Biochemist: The target is an acyl carrier protein from Campylobacter, with this sequence: MKEVKQFFEKIGRSDIDETVDNLIEGGVLDSIEIMNLIQEIEAYYEFLINFDYITPENFRNFQTINIMLKNIKENN

The starting antibody Fv, with heavy (HC) and light (LC) chains each numbered sequentially, is: VH: QVQLVQSGAEVKKPGSSVKVSCKASGGTFSDYAYHWVRQAPGQGLEWIGHIIPIFGLINYNQKFKGRATITADKSTSTAYMELSSLRSEDTAVYYCARWPLNQIPGFQYWGQGTLVTVSS VL: QIQLTQSPSSLSASVGDRVTITCSASSSVNRLYWYQQKPGKAPKAWIYYTDNLESGVPSRFSGSGSGTDYTLTISSLQPEDFATYYCQQLSSLYATFGGGTKVEIK

Predicted starting complex, target first:
């Protein structure tokens, strides 16, 4: 959860925390912000996110992002 | 092979609209953001906007908001850009380019360009 | 909205010259990209994340910078390097291109 917060801070969205939901469907993130978020995640972990994980459901909120990242790490 | 193939050149009158298509082949259509960039004769590159089909997200350069409409059709792997209320200064080569969501970033693949000429 | 200002807008140089192109942002950016374009052709991705060369880009090219000030350098200009170079950013609400720097044969 702290790692996920740092990604939002790096893209200039310190206003977003674990209480915010519907990041995609709710229009909280715009298209450039989601692209930047993906890039920050990949830079931090030094891996590429498999395309199968890049979905609106996985990017819904902090919890779903954290679950996605946990699953990626376990399937390395 | 990754390719972006655009529709052919068009000659338009002021006040009309143009819709340029960009058919993607190679790779999965939804793995990319699709951007539109234009270049007037002898001028630099100007970003119009983009769509990220997997997220259904669209964003426009403020200069073109209200005139440009960007869409995508996953079933045909085709992105579209429509520009309305055309003026002579809209004469340009219009490029589609795609930006991978999870690979080396940047405009990695470009279409061949579509010349749109607006003249009376 | 972030504006990118390239300098110079054009330059003339001889084969073997060292060439430096600058890109200044109106506010801080984290990630800067460079593109090469030859007449009648679409741009090509050239440098990503400030200093990483795209595949196939010769090692005589380098990028540097941070914050608002970025450079592209060609250590020893070759005939195939005569082109227009654009900087680009995607760290705000939308993408912005610099105005371009045309590198011409002297």
């Amino acid at each position: 959860m702290k790692e996920v917060k740092q990604f939002f801070e790096k893209i200039g969205r310190s206003d977003i925390d674990e209480t915010v939901d519907n990041l995609i469907e709710g229009g909280v993130l715009d298209s450039i912000e989601i692209m930047n978020l993906i890039q920050e995640i990949e830079a931090y972990y030094e891996f590429l996110i498999n395309f199968d994980y890049i979905t609106p459901e996985n990017f819904r909120n902090f919890q779903t992002i954290n679950i996605m990242l946990k699953n990626i790490k376990e399937n390395n | 092979q990754v390719q972006l193939v655009q529709s052919g050149a068009e000659v338009k009158k002021p006040g009309s609209s143009v819709k340029v298509s960009c058919k993607a082949s190679g790779g999965t259509f939804s793995d990319y953001a699709y951007h539109w960039v234009r270049q007037a004769p002898g001028q630099g590159l100007e970003w119009i906007g983009h769509i990220i089909p997997i997220f259904g997200l669209i964003n426009y350069n403020q200069k073109f908001k209200g005139r440009a409409t960007i869409t995508a059709d996953k079933s045909t792997s085709t992105a579209y850009m429509e520009l309305s209320s055309l003026r002579s200064e809209d004469t340009a080569v219009y490029y589609c380019a795609r930006w991978p969501l999870n690979q080396i970033p940047g405009f990695q693949y470009w279409g061949q360009g579509t010349l749109v000429t607006v003249s009376s | 909205q972030i504006q990118l200002t390239q300098s110079p807008s054009s330059l003339s140089a001889s084969v073997g010259d060292r060439v430096t192109i600058t890109c200044s942002a109106s506010s801080s950016v984290n990630r800067l990209y460079w593109y090469q374009q030859k007449p009648g052709k679409a741009p090509k991705a050239w440098i990503y994340y400030t200093d990483n060369l795209e595949s196939g880009v010769p090692s005589r090219f380098s990028g540097s910078g941070s914050g608002t000030d970025y450079t592209l350098t060609i250590s020893s200009l070759q005939p195939e390097d005569f082109a227009t170079y654009y900087c680009q950013q995607l760290s705000s609400l939308y993408a912005t291109f610099g105005g371009g720097t045309k590198v011409e044969i002297k």

Structural biologist: Every structure and effect on binding here is computed rather than measured.

Biochemist: What happens with HC F55N and LC L90M together?

Structural biologist: HC Phe55 lies against target Ile24, Ile34, Ile54, Thr55, Pro56 and Phe59, and LC Leu90 against target Ile32 and Met35. The mutant ranks far worse than the start, which remains our template. It cannot be placed reliably. A small polar asparagine probably suits that hydrophobic patch poorly, but either substitution could contribute.

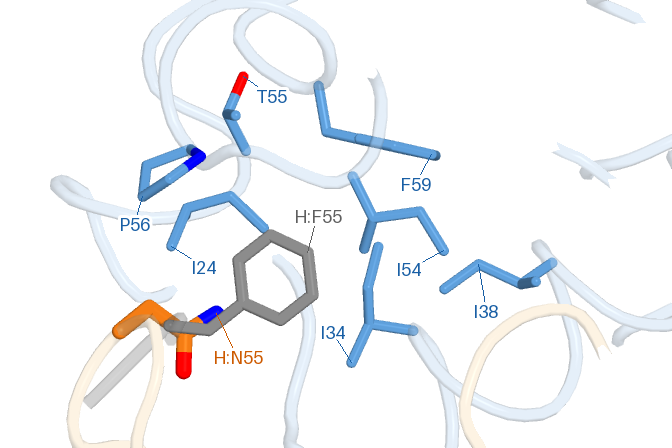
HC F55N laid onto the template's pose near target Ile24, Ile34 and Phe59, with the old side chain gray, the new one orange and target residues blue. Dashes in these pictures mark polar contacts in a single prediction; the discussion ignores those that don't recur across predictions.

Biochemist: And HC H50R?

Structural biologist: HC His50 hydrogen-bonds to target Ser31 and rests against it and Ile32. This is a predicted loss, with no dependable pose. Arginine may be too long to reproduce that close polar contact.

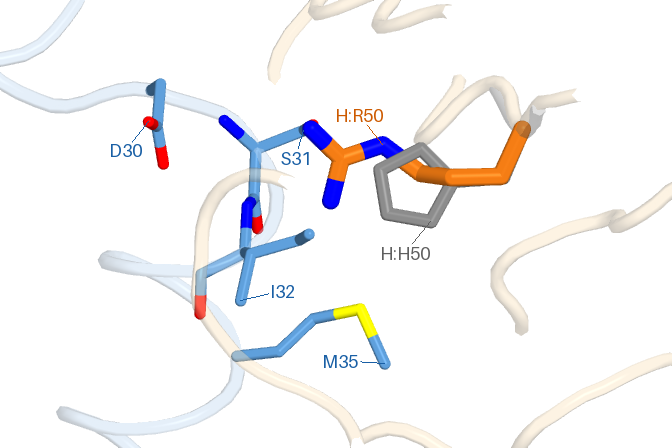
HC H50R laid onto the template's pose beside target Asp30, Ser31, Ile32 and Met35.

Biochemist: What about LC N30G?

Structural biologist: LC Asn30 only grazes target Lys10. The ranking is essentially unchanged, so the template stays. Glycine makes no lasting contact, suggesting that the asparagine adds little.

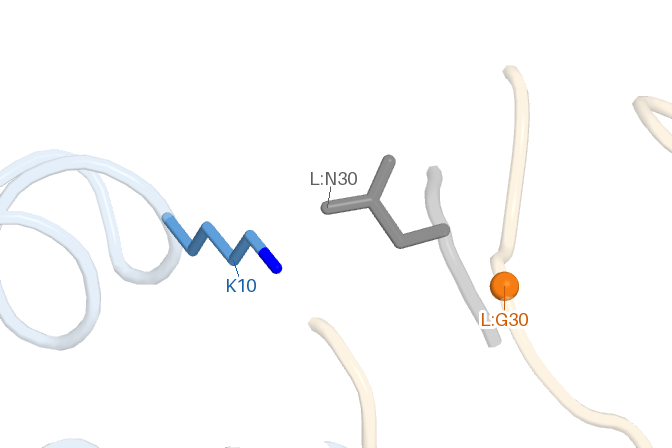
LC N30G beside target Lys10.

Biochemist: Suppose we combine LC R31H and Y49G?

Structural biologist: LC Arg31 forms a salt bridge with target Glu40, and LC Tyr49 brushes target Gln39. The pair ranks about level and is not kept. LC His31 only just reaches Glu40 and LC Gly49 loses contact, while HC Pro105 settles against Gln39. Either the old contacts matter little or the new one compensates.

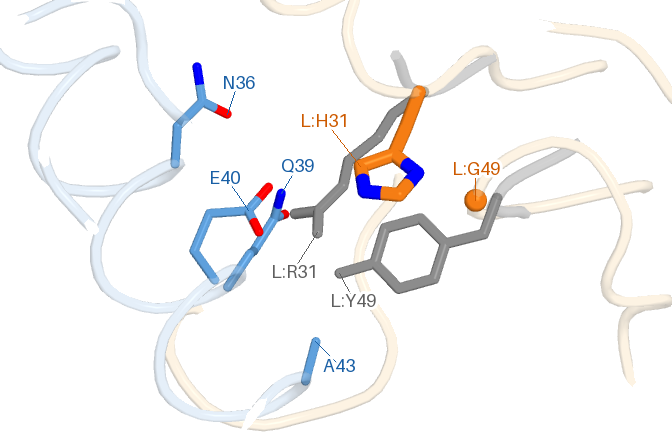
LC R31H and Y49G with target Asn36, Gln39, Glu40 and Ala43.

Biochemist: How does HC F107L fare?

Structural biologist: HC Phe107, in CDR-H3, has no stable contact with the target. The substitution is a predicted gain and enters the template. Leucine makes no such contact either, but LC Tyr49 now packs against target Gln39, while HC Asn102 loses its hydrogen bond to the target's Ile49 backbone. The loop may settle differently, though the contacts don't clearly explain the gain.

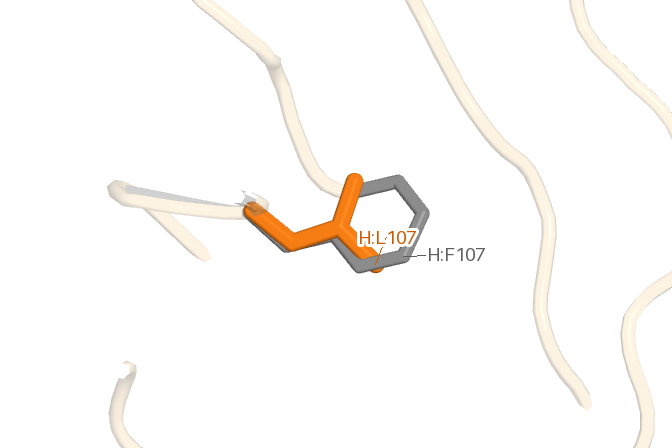
HC F107L, with no target residue near enough to draw.

Biochemist: What does HC F55Y do?

Structural biologist: That ring in CDR-H2 occupies the hydrophobic patch around target Ile24, Ile34 and Phe59. The mutant is expected to be a far weaker binder, and its pose is uncertain. Tyrosine adds only a hydroxyl, so I infer that the patch lacks either room or a partner for a polar group. That would also fit the mutant carrying asparagine there.

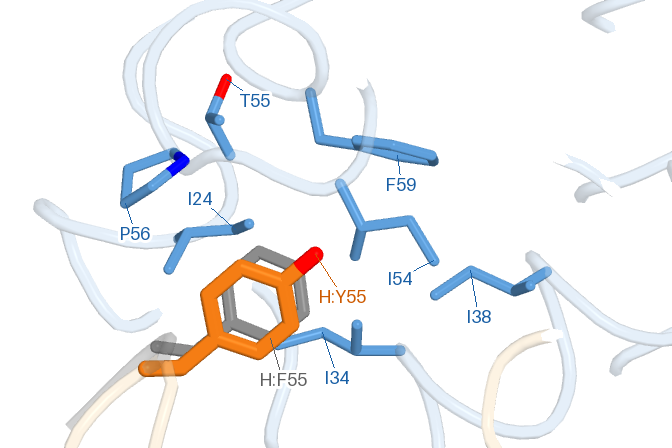
HC F55Y among target Ile24, Ile34, Ile54, Pro56 and Phe59.

Biochemist: And HC L101I?

Structural biologist: HC Leu101, in CDR-H3, leans on target Ile54. The predicted loss is large, and no trustworthy pose emerges. Isoleucine is similarly hydrophobic but branches nearer the backbone, so shape probably matters, either for packing or for the loop's conformation.

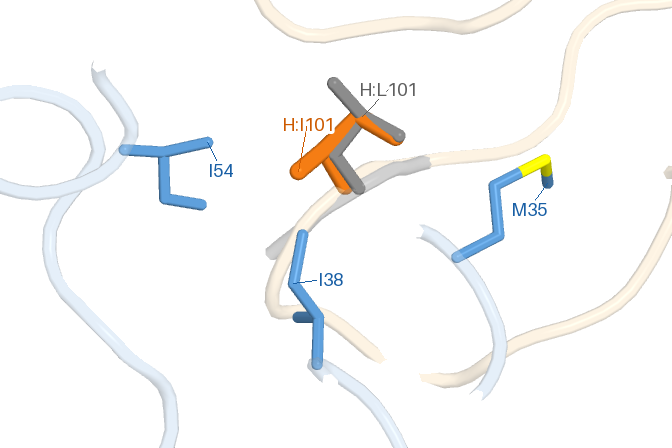
HC L101I laid onto the template's pose near target Met35, Ile38 and Ile54.

Biochemist: What about HC D31N with LC N30Y?

Structural biologist: HC Asp31 contacts target Phe51, and LC Asn30 skims target Lys10. This mutant ranks better and becomes the template. HC Asn31 stays on Phe51, while LC Tyr30 reaches target Ile11 and Asn36 and hydrogen-bonds to Glu40. HC Phe55 also picks up target Ile38, and HC Asn102 regains its bond to target Ile49. Tyrosine's longer reach is a plausible cause, but removing the aspartate's charge beside an aromatic ring could help too.

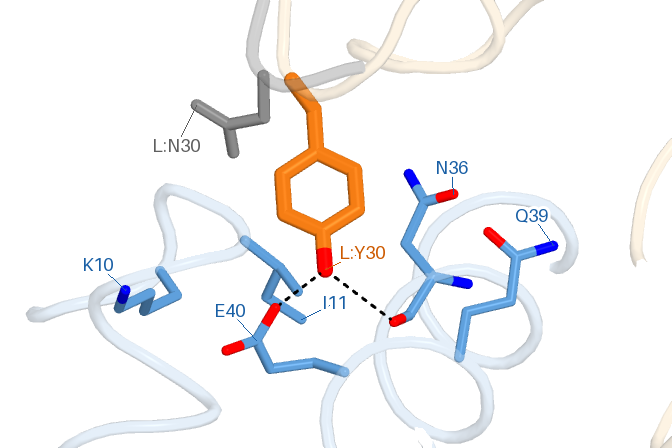
LC N30Y with target Lys10, Ile11, Asn36 and Glu40.

Biochemist: How about LC L93H?

Structural biologist: LC Leu93, in CDR-L3, makes glancing contact with target Asp30 and Ile32. Histidine gives a predicted gain and is carried forward. It sits against Asp30 and hydrogen-bonds to it, probably suiting this acidic spot because it offers a donor that leucine lacks.

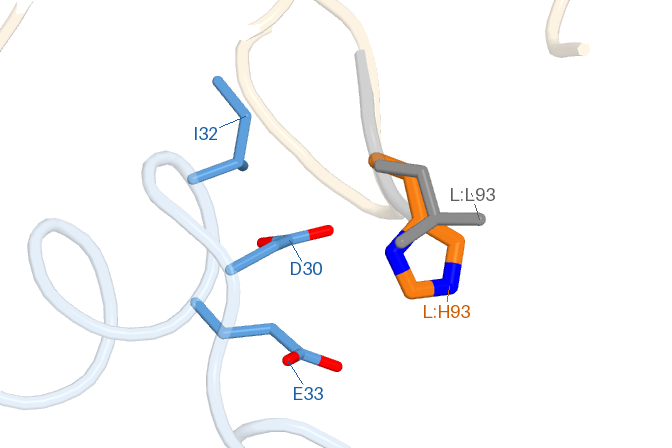
LC L93H beside target Asp30, Ile32 and Glu33.

Biochemist: What comes of HC N102G plus LC Y94F?

Structural biologist: HC Asn102 bonds to the target's Ile49 backbone and touches its Phe51 and Ile54, while LC Tyr94 grazes target Ile32. The mutant is expected to be a stronger binder, so both substitutions join the template.

LC Phe94 still grazes Ile32, and HC Gly102 lightly touches target Ile38, Glu42, Phe51 and Ile54. Nearby, HC Pro100 now meets target Phe51, and HC Gln103 gains a backbone hydrogen bond to target Glu42 and packing against Leu48, although HC Phe55 leaves target Ile38. Glycine may let CDR-H3 seat its neighbours better, but its effect is not separated from that of LC Y94F.

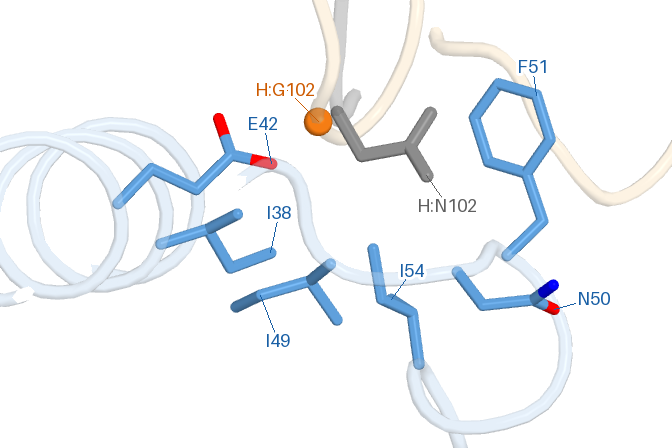
HC N102G near target Ile38, Glu42, Ile49, Phe51 and Ile54.

Biochemist: And HC Y32L?

Structural biologist: HC Tyr32, in CDR-H1, has no persistent target contact. The mutant ranks worse. Leucine does reach target Phe51, HC Asn31 bonds to the target backbone at Phe51 and Ile54, and HC Leu101 meets target Met35. However, HC Pro100 loses Phe51, and HC Gln103 loses target Glu42 and Leu48. Those CDR-H3 contacts may be worth more than their replacements.

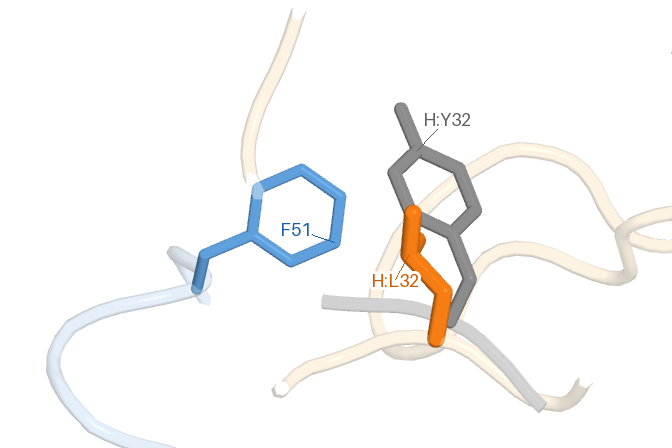
HC Y32L beside target Phe51.

Biochemist: What if HC L57V accompanies HC P100F?

Structural biologist: HC Leu57 touches target Ser31, and HC Pro100 target Phe51. Together the substitutions give a large predicted loss. Valine keeps Ser31 and adds target Ile34, but HC Phe100 finds no stable contact, and HC Gln103 loses target Leu48 and a hydrogen bond to the Ile49 backbone. Proline's rigidity may hold CDR-H3 in shape, though valine cannot be cleared of blame.

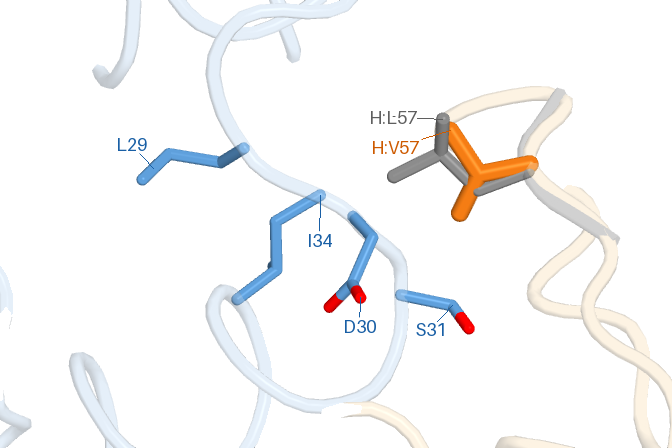
HC L57V with target Leu29, Asp30, Ser31 and Ile34.

Biochemist: How does LC R31Y compare?

Structural biologist: It replaces the arginine paired with target Glu40. Predicted binding is about the same, and the template keeps arginine. Tyrosine hydrogen-bonds to Glu40 and lies along target Gln39 and Ala43. HC Tyr32 gains target Phe51 and HC Trp47 target Ile32, while HC Gln103 loses target Glu42 and Leu48 and now bonds to Ile49 backbone to backbone. These changes may cancel out, and as with histidine here, the salt bridge looks dispensable.

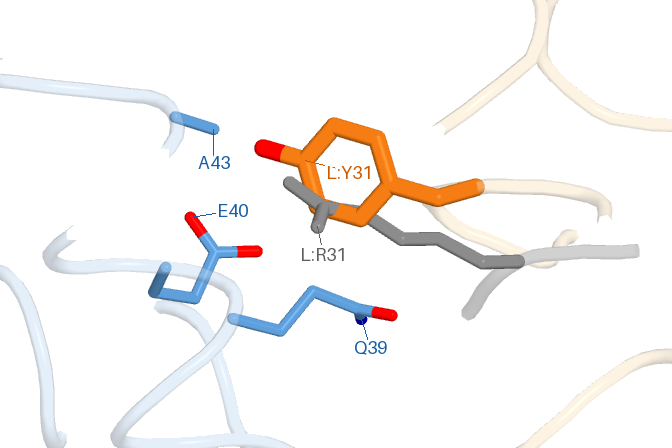
LC R31Y beside target Gln39, Glu40 and Ala43.

Biochemist: What about HC H50R together with HC W99R?

Structural biologist: HC His50 engages target Ser31 and Ile32, and HC Trp99 rests on target Met35. The pair ranks far worse, with no reliable placement. H50R alone is already unfavorable in the starting template, and two positive charges may be hard to accommodate against this largely nonpolar surface.

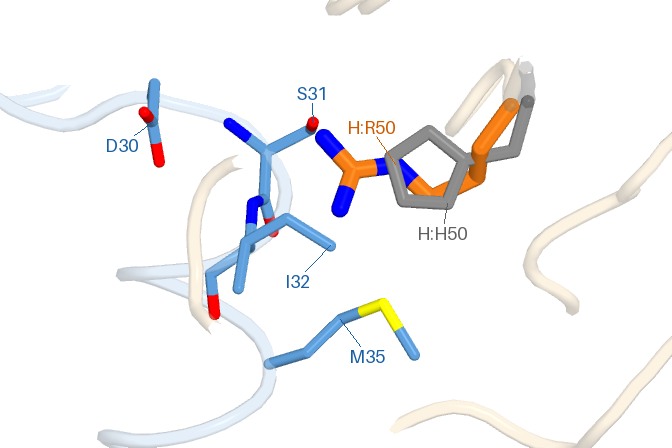
HC H50R laid onto the template's pose near target Ser31, Ile32 and Met35.

Biochemist: And HC W99R alone?

Structural biologist: Here only the tryptophan on target Met35 changes. This too is expected to bind far more weakly. Arginine still touches Met35, but HC Pro100 loses target Phe51, HC Leu101 loses target Ile54, and HC Gln103 loses its bond to target Ile49. The broad indole ring probably braces CDR-H3 in a way that flexible, charged arginine cannot.

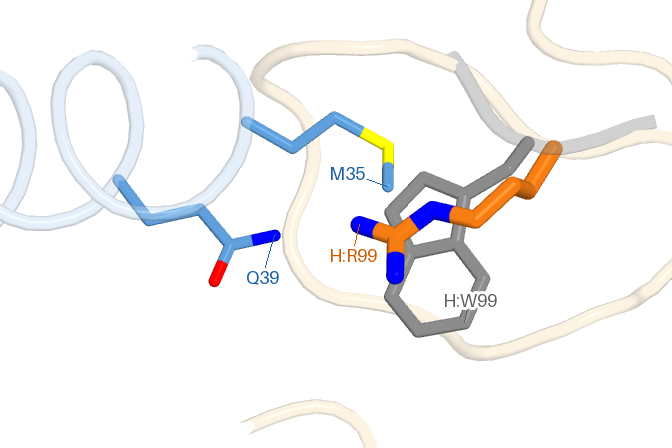
HC W99R with target Met35 and Gln39.

Biochemist: What happens with HC I52R?

Structural biologist: HC Ile52, in CDR-H2, fits against target Ser31 and Met35. The result is a large predicted loss. Without a credible pose, I can only infer that a long, charged side chain crowds this close hydrophobic contact.

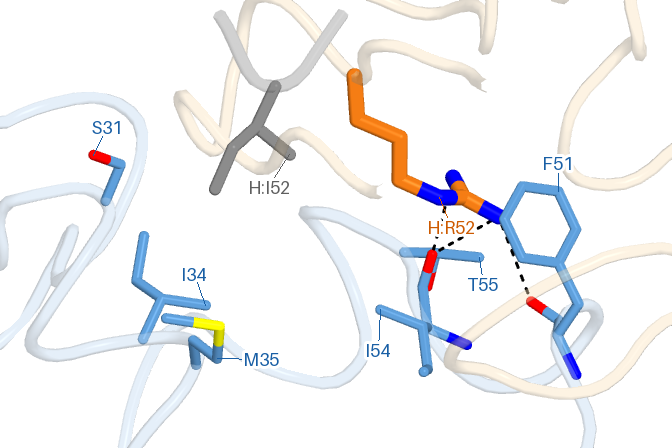
HC I52R near target Ser31, Ile34, Met35 and Ile54.

Biochemist: Which design ranks best overall?

Structural biologist: The template carrying HC D31N, N102G and F107L with LC N30Y, L93H and Y94F. It ranks far better than the start, and its interface is predicted with confidence. Its sequence is: VH: QVQLVQSGAEVKKPGSSVKVSCKASGGTFSNYAYHWVRQAPGQGLEWIGHIIPIFGLINYNQKFKGRATITADKSTSTAYMELSSLRSEDTAVYYCARWPLGQIPGLQYWGQGTLVTVSS VL: QIQLTQSPSSLSASVGDRVTITCSASSSVYRLYWYQQKPGKAPKAWIYYTDNLESGVPSRFSGSGSGTDYTLTISSLQPEDFATYYCQQLSSHFATFGGGTKVEIK

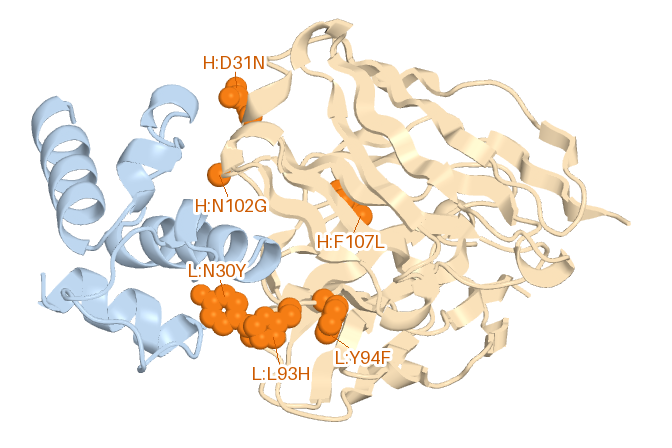
The whole final complex, with the target pale blue, the binder pale orange and side chains that differ from the start as orange spheres.

Biochemist: So what does this target want from a binder?

Structural biologist: The predictions favor a closely fitted hydrophobic core: HC Phe55 in the patch around target Ile24, Ile34 and Phe59, HC Ile52 and Trp99 on target Met35, and HC Leu101 on target Ile54. Around it they favor rings that can hydrogen-bond, with HC His50 at target Ser31 and LC His93 at target Asp30. LC Tyr30 at target Glu40 fits that pattern, though its gain comes paired with HC Asn31.

In CDR-H3 they favor HC Leu107 and, on evidence from paired substitutions, Pro100 and Gly102, apparently for the loop shape they allow. LC position 31 is more forgiving, accepting tyrosine or, alongside LC Y49G, histidine.

They argue against arginine at HC 50, 52 or 99, polar groups at HC 55 and even isoleucine at HC 101. They also disfavor substitutions such as HC Y32L, which add contacts at the expense of those CDR-H3 already makes.